# A nanobody on the helical face of a phage protein: mutations and their predicted effects

Target, a phage protein (possibly one domain of it): MTDYEDDQLKEENARNQRDMAQREIDDIRFVMSSEQGRRVVWSVLEKGRVFSAISPMDAMAMAFNEGQRNLALELFQRVMAHCPEQYLKMAKEASEQE
Starting nanobody: QVQLQESGGGSVQAGGSLRLSCVASGSSFDIAIMDWYRQAPGKQRELVAGILRGGTPFYGDFVKGRFTISRDNAKNTVYLQMDSLKPEDTAVYYCAALVRISERRYRLYWGHGTQVTVSS

Here is the predicted structure of the unmutated complex.
């Protein structure tokens, strides 16, 4: 093993991390670009209780609900970090459902 | 119905500070999100900051730590503390609220906007 081979591995790993980060941005923007994608995201946020008040309950139910909530919050934060204008469309669409 | 009223806008020199407030009022409301957007003439509207019912804040990329959002649940008010203001922050700032009407029904409300002008 040489220092040259170690440097090549480090450079490849850094490039792969940048590519994966950009793909995550592209993917959430793609999902949010259609009404169907926005409806799917909205349903996950609702099921995760992102928009709800926290209700008192026993400790096991609270731990479970907070786990679901935390997962849905990660999705919401991805939307707001990369495509907040599509959140506005999503919210408006949910407001107009009859 | 929910009404949103912004206040605290005005003119300030670059580097200065302003504090915006948005008060929600109405007969019966359950506010899931309160957030701030801004729009300058000829530009697209952009997210400034928002805060979920549980207190989790989120910010637009351009904020870079210069603005802080907070809420007072007892007053149904959200505050936007804006520090280190720059001329490019000049815009009309709008408050928005996502209000839960029932278990699965929501409505999005907008305020009328407040002008923020930052001169060099």
């Amino acid at each position: 093993m040489t220092d040259y081979e170690d440097d090549q591995l480090k450079e490849e790993n850094a490039r792969n991390q940048r590519d994966m980060a950009q793909r995550e941005i592209d993917d959430i923007r793609f999902v949010m670009s259609s009404e169907q994608g926005r409806r799917v995201v909205w349903s996950v946020l609702e099921k995760g209780r992102v928009f709800s008040a926290i209700s008192p309950m026993d400790a096991m139910a609270m731990a479970f609900n907070e786990g679901q909530r935390n997962l849905a919050l990660e999705l919401f934060q991805r939307v707001m970090a990369h495509c907040p204008e599509q959140y506005l469309k999503m919210a408006k669409e949910a407001s107009e459902q009859e | 119905q929910v009404q949103l009223q912004e206040s605290g806008g005005g003119s300030v020199q670059a580097g200065g500070s302003l504090r915006l407030s948005c008060v929600a009022s109405g007969s019966s409301f359950d506010i899931a999100i309160m957030d701030w957007y801004r729009q300058a003439p000829g530009k697209q509207r952009e997210l400034v900051a928002g805060i979920l019912r549980g207190g989790t804040p989120f910010y637009g990329d351009f904020v870079k730590g210069r603005f802080t959002i907070s809420r007072d649940n007892a007053k149904n008010t959200v505050y936007l503390q804006m520090d280190s203001l720059k001329p490019e922050d000049t815009a009309v700032y709008y408050c928005a609220a996502l209000v839960r009407i029932s278990e699965r029904r929501y409505r999005l409300y907008w305020g009328h906007g407040t002008q923020v002008t930052v001169s060099s």

Residues are numbered sequentially along each chain as shown. The structures and binding outcomes described here were all computed from predicted interfaces; none has been measured.

## The site

The target offered a mostly helical surface with a greasy center: Trp42, Phe76, Met80, Tyr87 and Leu88, joined by Val50 and Phe51 from a neighboring loop. Charged and polar groups, among them Glu46, Arg69, Ser52 and Ser95, lay around it. In the starting nanobody, Ile33 of CDR1, Leu52 and Phe58 of CDR2, and Leu98 and Tyr106 of CDR3 covered much of the greasy area. Framework residues Tyr37, Leu47 and Trp110 added contacts at Leu88, Met80 and Pro84.

## Leucine 52 to serine, arginine 105 to tyrosine

In CDR2, the binder's Leu52 packed against the target's Val50 and Phe76. In CDR3, Arg105 made only marginal contact with the target's Glu98. The double variant is computed to be strongly unfavorable, and its interface could not be modelled reliably. Serine is small and polar, so it probably served the greasy pocket poorly, though the pairing leaves each mutation's share unknown. The parent was kept.

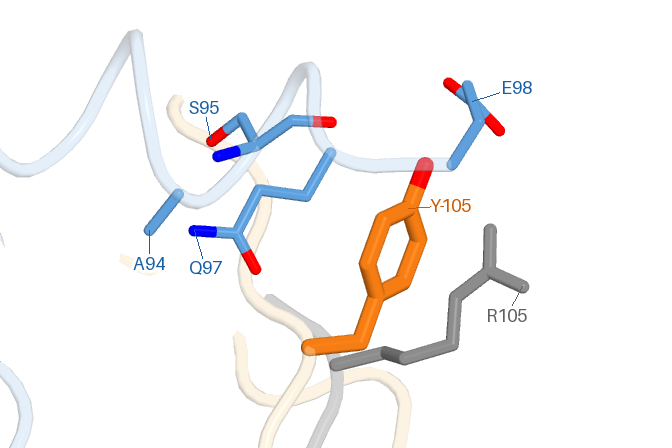
Arginine 105 (gray) and its tyrosine replacement (orange) are shown near the target's Ala94, Ser95, Gln97 and Glu98 (blue), with the variant laid onto the earlier design's pose. Only one of the repeated predictions is pictured each time, with dashes for its possible hydrogen bonds; only those that persist from model to model count as bonds in the text.

## Leucine 98 to glutamate, arginine 104 to lysine

Leu98, in CDR3, sat against the target's Trp42 and Phe51, while the binder's Arg104 only grazed Glu46. The predicted effect of this pair is strongly negative, again without a dependable interface. Placing a charged glutamate among aromatic side chains is a plausible cause; arginine to lysine at least kept the positive charge. The parent stayed unchanged.

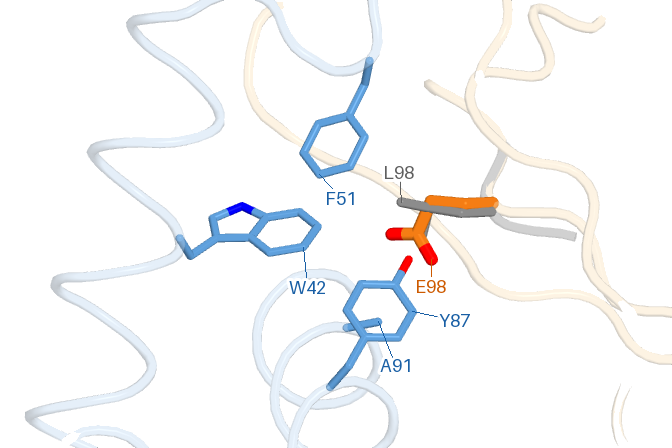
Leucine 98 to glutamate is shown beside the target's Trp42, Phe51, Tyr87 and Ala91.

## Isoleucine 33 to threonine, leucine 98 to glutamate

Here the same glutamate was paired with a CDR1 mutation. Ile33 had packed on the target's Phe51, Phe76 and Tyr87, and Leu98 on Trp42 and Phe51. This variant, too, is computed to be strongly unfavorable, with no trustworthy placement of either new residue. Both mutations added polarity to a greasy region, which may explain the loss, but they cannot be separated. The parent remained in place.

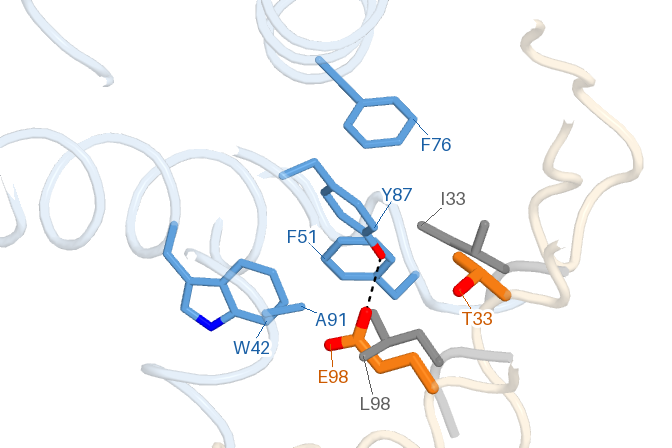
Leucine 98 to glutamate and isoleucine 33 to threonine are shown with the target's Trp42, Phe51, Phe76, Tyr87 and Ala91.

## Tyrosine 106 to arginine, alanine 32 to glycine

The binder's Tyr106, in CDR3, packed on the target's Trp42, Glu46 and Phe51; Ala32, in CDR1, packed on Phe51. The predicted effect of changing both is positive. Arg106 kept all three of tyrosine's contacts and added a salt bridge to Glu46 and a hydrogen bond to Ser52, while Gly32 touched Phe51 only lightly. The new charge pairing is a likely contributor, although the glycine may have helped. Both mutations were carried forward into a new parent.

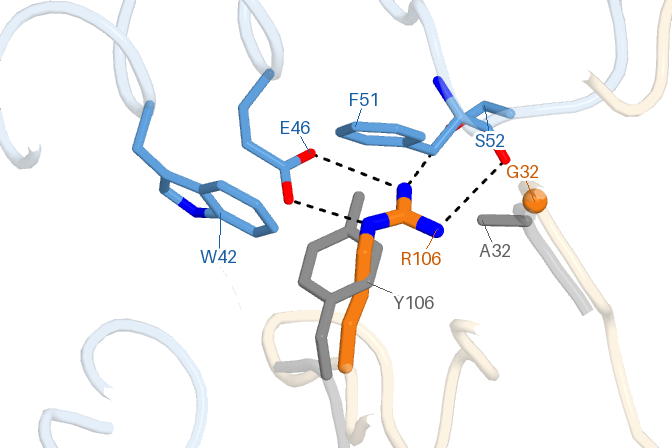
Tyrosine 106 to arginine and alanine 32 to glycine are shown with the target's Trp42, Glu46, Phe51 and Ser52.

## Leucine 52 to glutamate, phenylalanine 58 to isoleucine

In the new parent, Leu52 packed on the target's Val50, Phe51 and Phe76, and Phe58, also in CDR2, on Phe76, Gln77 and Met80. Replacing both is computed to be strongly unfavorable. Glu52 turned to a salt bridge with the target's Arg69 and packing on Leu73, while Ile58 held phenylalanine's contacts. One salt bridge apparently did not repay the lost greasy packing at position 52, though the loss of an aromatic ring at 58 may also have counted. The parent was retained.

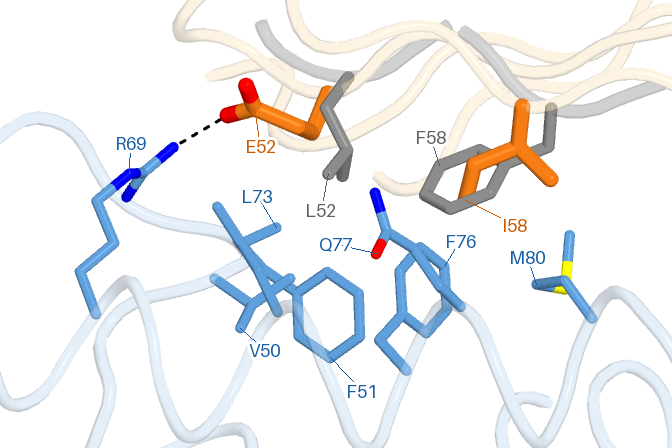
Phenylalanine 58 to isoleucine and leucine 52 to glutamate are shown with the target's Val50, Phe51, Arg69, Leu73, Phe76, Gln77 and Met80.

## Leucine 98 to phenylalanine, arginine 105 to tyrosine

Leu98 now packed on the target's Phe51, and Arg105 on Glu98. This variant kept position 98 greasy but made it larger, and its predicted effect is strongly negative. Phe98 moved to the target's Phe76 and Gln77, Tyr105 reached Asn70, and Arg106 lost its packing on Glu46 and Phe51. The bulkier ring may not have fitted leucine's place, but Tyr105 is an equally possible culprit. Neither mutation was adopted.

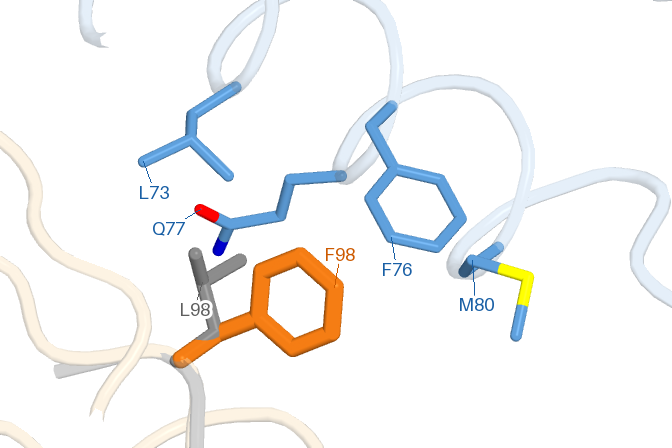
Leucine 98 to phenylalanine is shown near the target's Leu73, Phe76, Gln77 and Met80, with the old binder laid onto the new pose.

## Isoleucine 33 to alanine, arginine 53 to alanine, arginine 107 to lysine

The binder's Ile33 packed on the target's Phe51 and Phe76, Arg53 of CDR2 on Ala53, and Arg107 of CDR3 lay at the margin near Ser95. The triple variant is computed to be favorable. Ala33 kept only a light touch on Phe51, Ala53 packed on the target's Ser52, and Lys107 packed on Ser95. Leu98 also regained Trp42, and the backbones of Arg106 and the target's Ser95 became hydrogen bonded. Smaller side chains may have let the loops settle closer, but no single mutation can claim the gain. All three joined the parent.

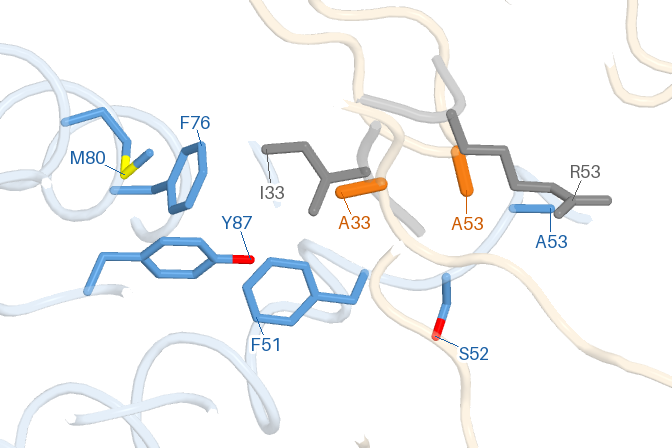
Arginine 53 to alanine and isoleucine 33 to alanine are shown with the target's Phe51, Ser52, Ala53, Phe76, Met80 and Tyr87.

## Glycine 54 to arginine, threonine 56 to phenylalanine, leucine 108 to tyrosine

These three positions made only light contacts: Gly54 with the target's Ser52, Ala53 and Ile54; Thr56 with Leu73 and Gln77; Leu108 with Tyr87, Leu88 and Ala91. Enlarging all three has a negative predicted effect, though not an extreme one. Arg54 formed a salt bridge with the target's Glu66 but crowded the like-charged Arg69. Phe56 and Tyr108 packed more fully, yet Ala53, Arg106 and Lys107 each lost a contact. Added surface evidently did not compensate, perhaps because the extra bulk disturbed its neighbors. The parent stood.

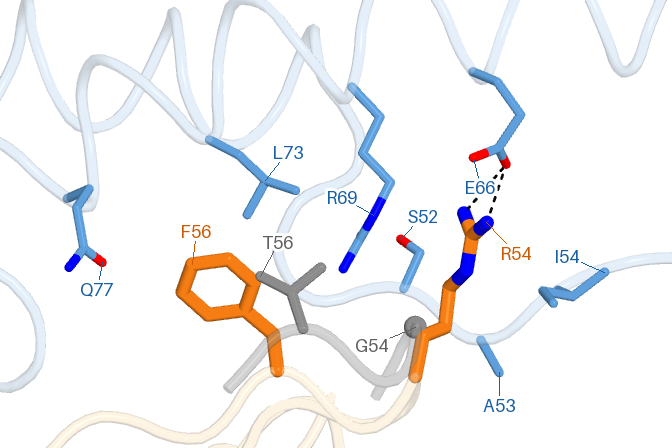
Glycine 54 to arginine and threonine 56 to phenylalanine are shown with the target's Ser52, Ala53, Ile54, Glu66, Arg69, Leu73 and Gln77.

## Proline 57 to asparagine, arginine 105 to asparagine

Pro57, in CDR2, brushed the target's Gln77. Arg105 packed on Ser95, Gln97 and Glu98, its side chain hydrogen bonded to the backbone of Ser95. The double variant is computed to be neutral. Asn57 still brushed Gln77, while Asn105 kept only faint contacts and the backbone bond between Arg106 and Ser95 disappeared. Arginine 105's contacts near the end of the target chain may therefore contribute little. The parent was not replaced.

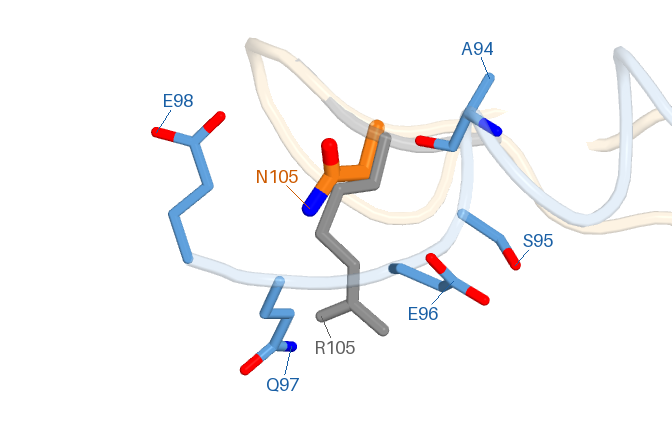
Arginine 105 to asparagine is shown with the target's Ala94, Ser95, Glu96, Gln97 and Glu98.

## Phenylalanine 58 to tyrosine, lysine 107 to leucine

Phe58 packed on the target's Phe76 and Met80, and Lys107 on Ser95. Changing both has essentially no predicted effect. Tyr58 and Leu107 preserved those contacts, consistent with position 58 tolerating another aromatic ring and position 107 having no strict need for charge. The parent was left as it was.

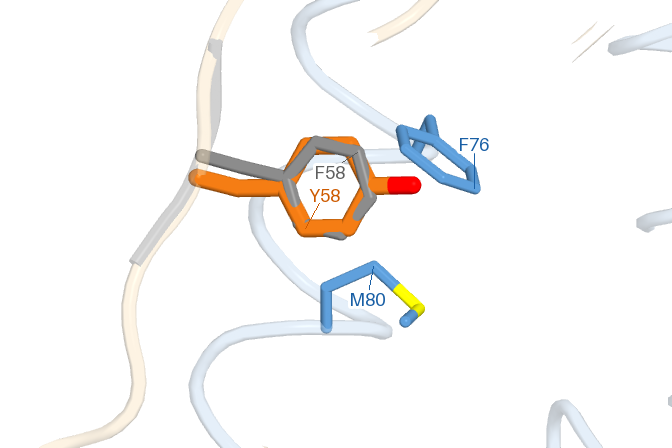
Phenylalanine 58 to tyrosine is shown against the target's Phe76 and Met80.

## Arginine 106 to aspartate, threonine 56 to glutamine

Arg106 packed on the target's Trp42, Glu46 and Phe51 and held its salt bridge to Glu46; Thr56 lay lightly by Leu73 and Gln77. The variant is computed to be strongly unfavorable. Asp106 kept only Trp42 and put a negative charge close to Glu46, while Gln56 packed on Leu73. Repulsion in place of attraction is the likeliest reason, with glutamine's part unresolved. The parent was kept.

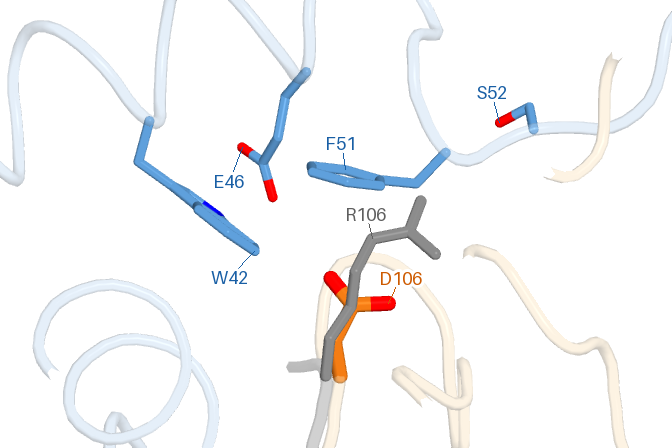
Arginine 106 to aspartate is shown with the target's Trp42, Glu46, Phe51 and Ser52.

## Glycine 32 to threonine, alanine 53 to valine

Gly32 barely met the target's Phe51, and the binder's Ala53 packed on Ser52. Enlarging both has a strongly negative predicted effect, even though Thr32 packed on Phe51 and Val53 on the target's Ser52 and Ala53. Arg106 lost its packing on Glu46 and Phe51, so added bulk may have displaced it; the contacts do not show which mutation mattered. The parent remained unchanged.

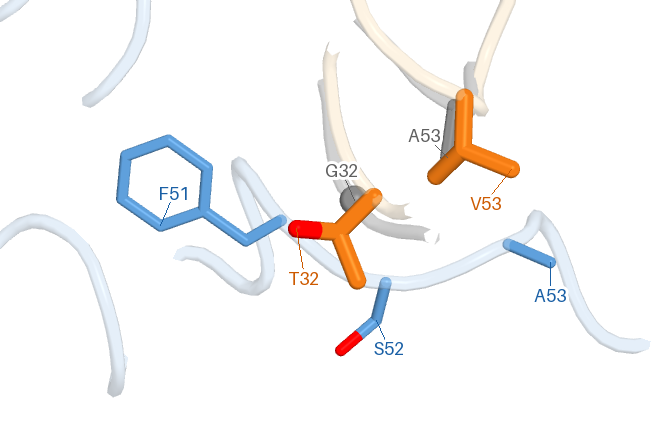
Alanine 53 to valine and glycine 32 to threonine are shown with the target's Phe51, Ser52 and Ala53.

## Arginine 106 to tyrosine, glutamate 103 to proline

This variant restored the original tyrosine at 106, where arginine packed on the target's Trp42, Glu46 and Phe51 and paired with Glu46. Glu103, also in CDR3, had no steady contact. The combination is computed to be unfavorable. Tyr106 retained Trp42 and Phe51 but not the salt bridge, a likely part of the cost, and Leu47 lost Met80 and Pro84. Pro103 only skimmed Glu46, though its effect on the loop is unknown. Arginine stayed in the parent.

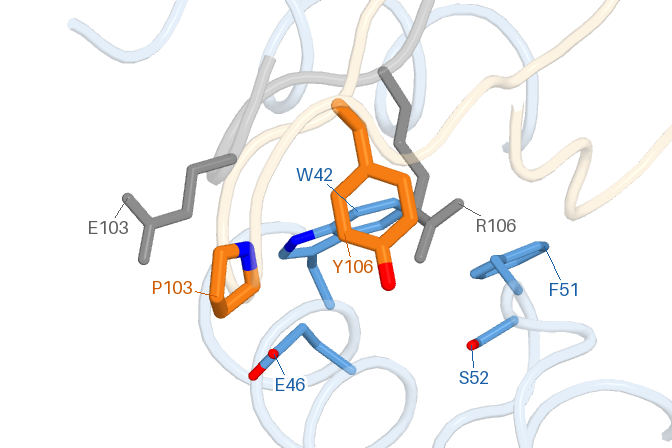
Arginine 106 to tyrosine and glutamate 103 to proline are shown with the target's Trp42, Glu46, Phe51 and Ser52.

## Leucine 52 to phenylalanine, proline 57 to threonine

Leu52 packed on the target's Val50, Phe51 and Phe76, while Pro57 barely reached Gln77. For this pair the predicted effect is positive. Phe52 kept all three contacts and added Leu73; Thr57 had no steady contact. The larger greasy ring probably filled the pocket better, although threonine's influence was not isolated. Some contacts of Leu47 and Arg106 were lost, while the backbone of Leu108 gained a hydrogen bond to Ser95. Both mutations entered the parent.

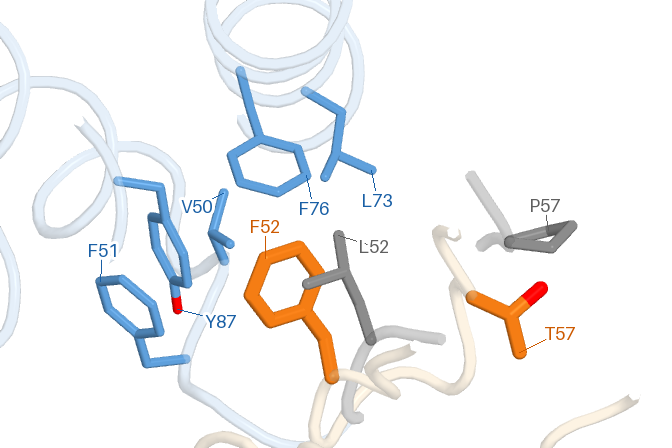
Leucine 52 to phenylalanine and proline 57 to threonine are shown with the target's Val50, Phe51, Leu73, Phe76 and Tyr87.

## Phenylalanine 58 to serine, threonine 56 to proline

Phe58 now packed on the target's Phe76 and Tyr87, and Thr56 on Leu73. Replacing them is computed to be strongly unfavorable. Pro56 still met Leu73, but Ser58 packed only on Met80, and neighboring Phe52 lost Val50 and Leu73. Removing a large aromatic side chain from this greasy patch is a reasonable explanation, though proline may have altered the loop as well. The parent was retained.

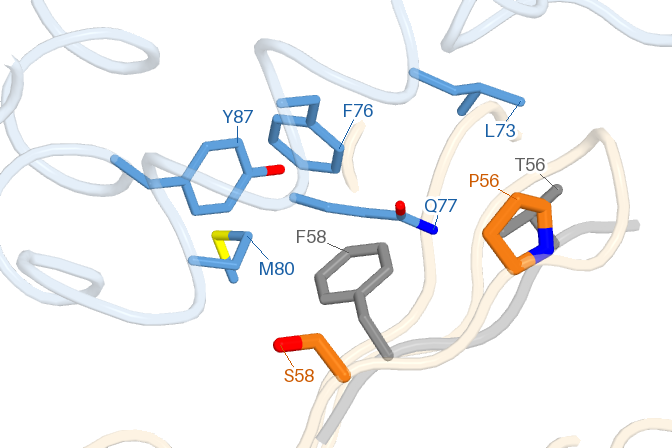
Phenylalanine 58 to serine and threonine 56 to proline are shown with the target's Leu73, Phe76, Gln77, Met80 and Tyr87.

## Leucine 98 to glutamate, arginine 106 to tyrosine

Leu98 packed on the target's Trp42 and Phe51; Arg106 packed on Glu46 and Phe51 and kept the salt bridge to Glu46. The double variant has a strongly negative predicted effect, and no reliable interface emerged. It placed a charge in a greasy contact and removed the positive partner of Glu46, either of which could have hurt. The parent therefore stood as the best design.

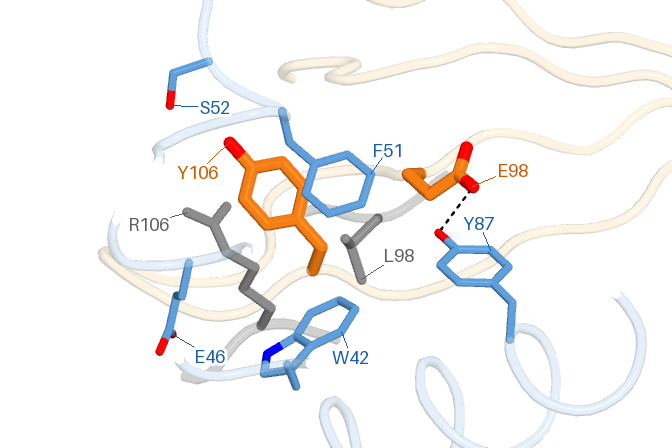
Arginine 106 to tyrosine and leucine 98 to glutamate are shown with the target's Trp42, Glu46, Phe51, Ser52 and Tyr87.

## The final design

The best design carried glycine 32, alanine 33, phenylalanine 52, alanine 53, threonine 57, arginine 106 and lysine 107. It is computed to be far more favorable than the starting nanobody, with a confidently predicted interface.

Final nanobody: QVQLQESGGGSVQAGGSLRLSCVASGSSFDIGAMDWYRQAPGKQRELVAGIFAGGTTFYGDFVKGRFTISRDNAKNTVYLQMDSLKPEDTAVYYCAALVRISERRRKLYWGHGTQVTVSS

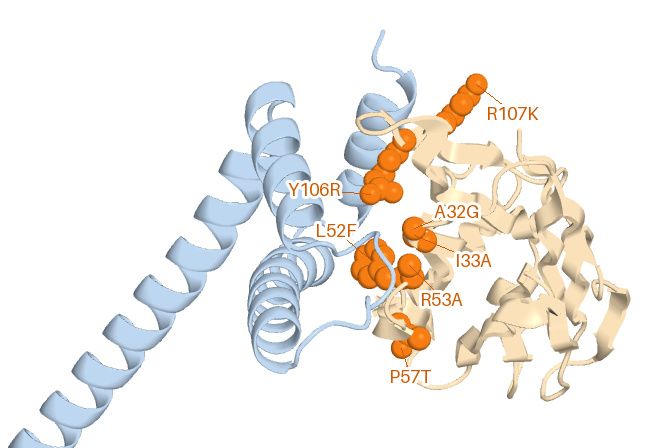
The whole final complex is shown with the target in pale blue, the binder in pale orange, and the side chains that differ from the start as orange spheres.

## What this target wants from a binder

The predictions favor a greasy core with one well-placed positive charge. Position 52 should be large and hydrophobic to meet the target's Val50, Phe51, Leu73 and Phe76: phenylalanine appeared in a favorable pair, while serine and glutamate appeared in strongly unfavorable ones. Position 58 seems to want an aromatic ring against Phe76; tyrosine was tolerated, whereas isoleucine and serine occurred only in losing pairs. Leucine is the safest choice at 98, beside Trp42 and Phe51. Glutamate there failed with every partner tried, and phenylalanine failed in its one pairing.

Position 106 favors arginine, which can both pack and pair with the target's Glu46. Tyrosine did worse and aspartate much worse, always alongside other mutations. Small residues are favored at 32, 33 and 53, though the evidence comes from combinations. Positions 105 and 107 look more permissive, since asparagine and leucine, respectively, appeared in neutral pairs.

What to avoid, on these predictions, is charge or small polar groups in the greasy center, negative charge near Glu46, and bulk added merely to gain contacts. Several variants touched more of the target in places and were still predicted to bind less well.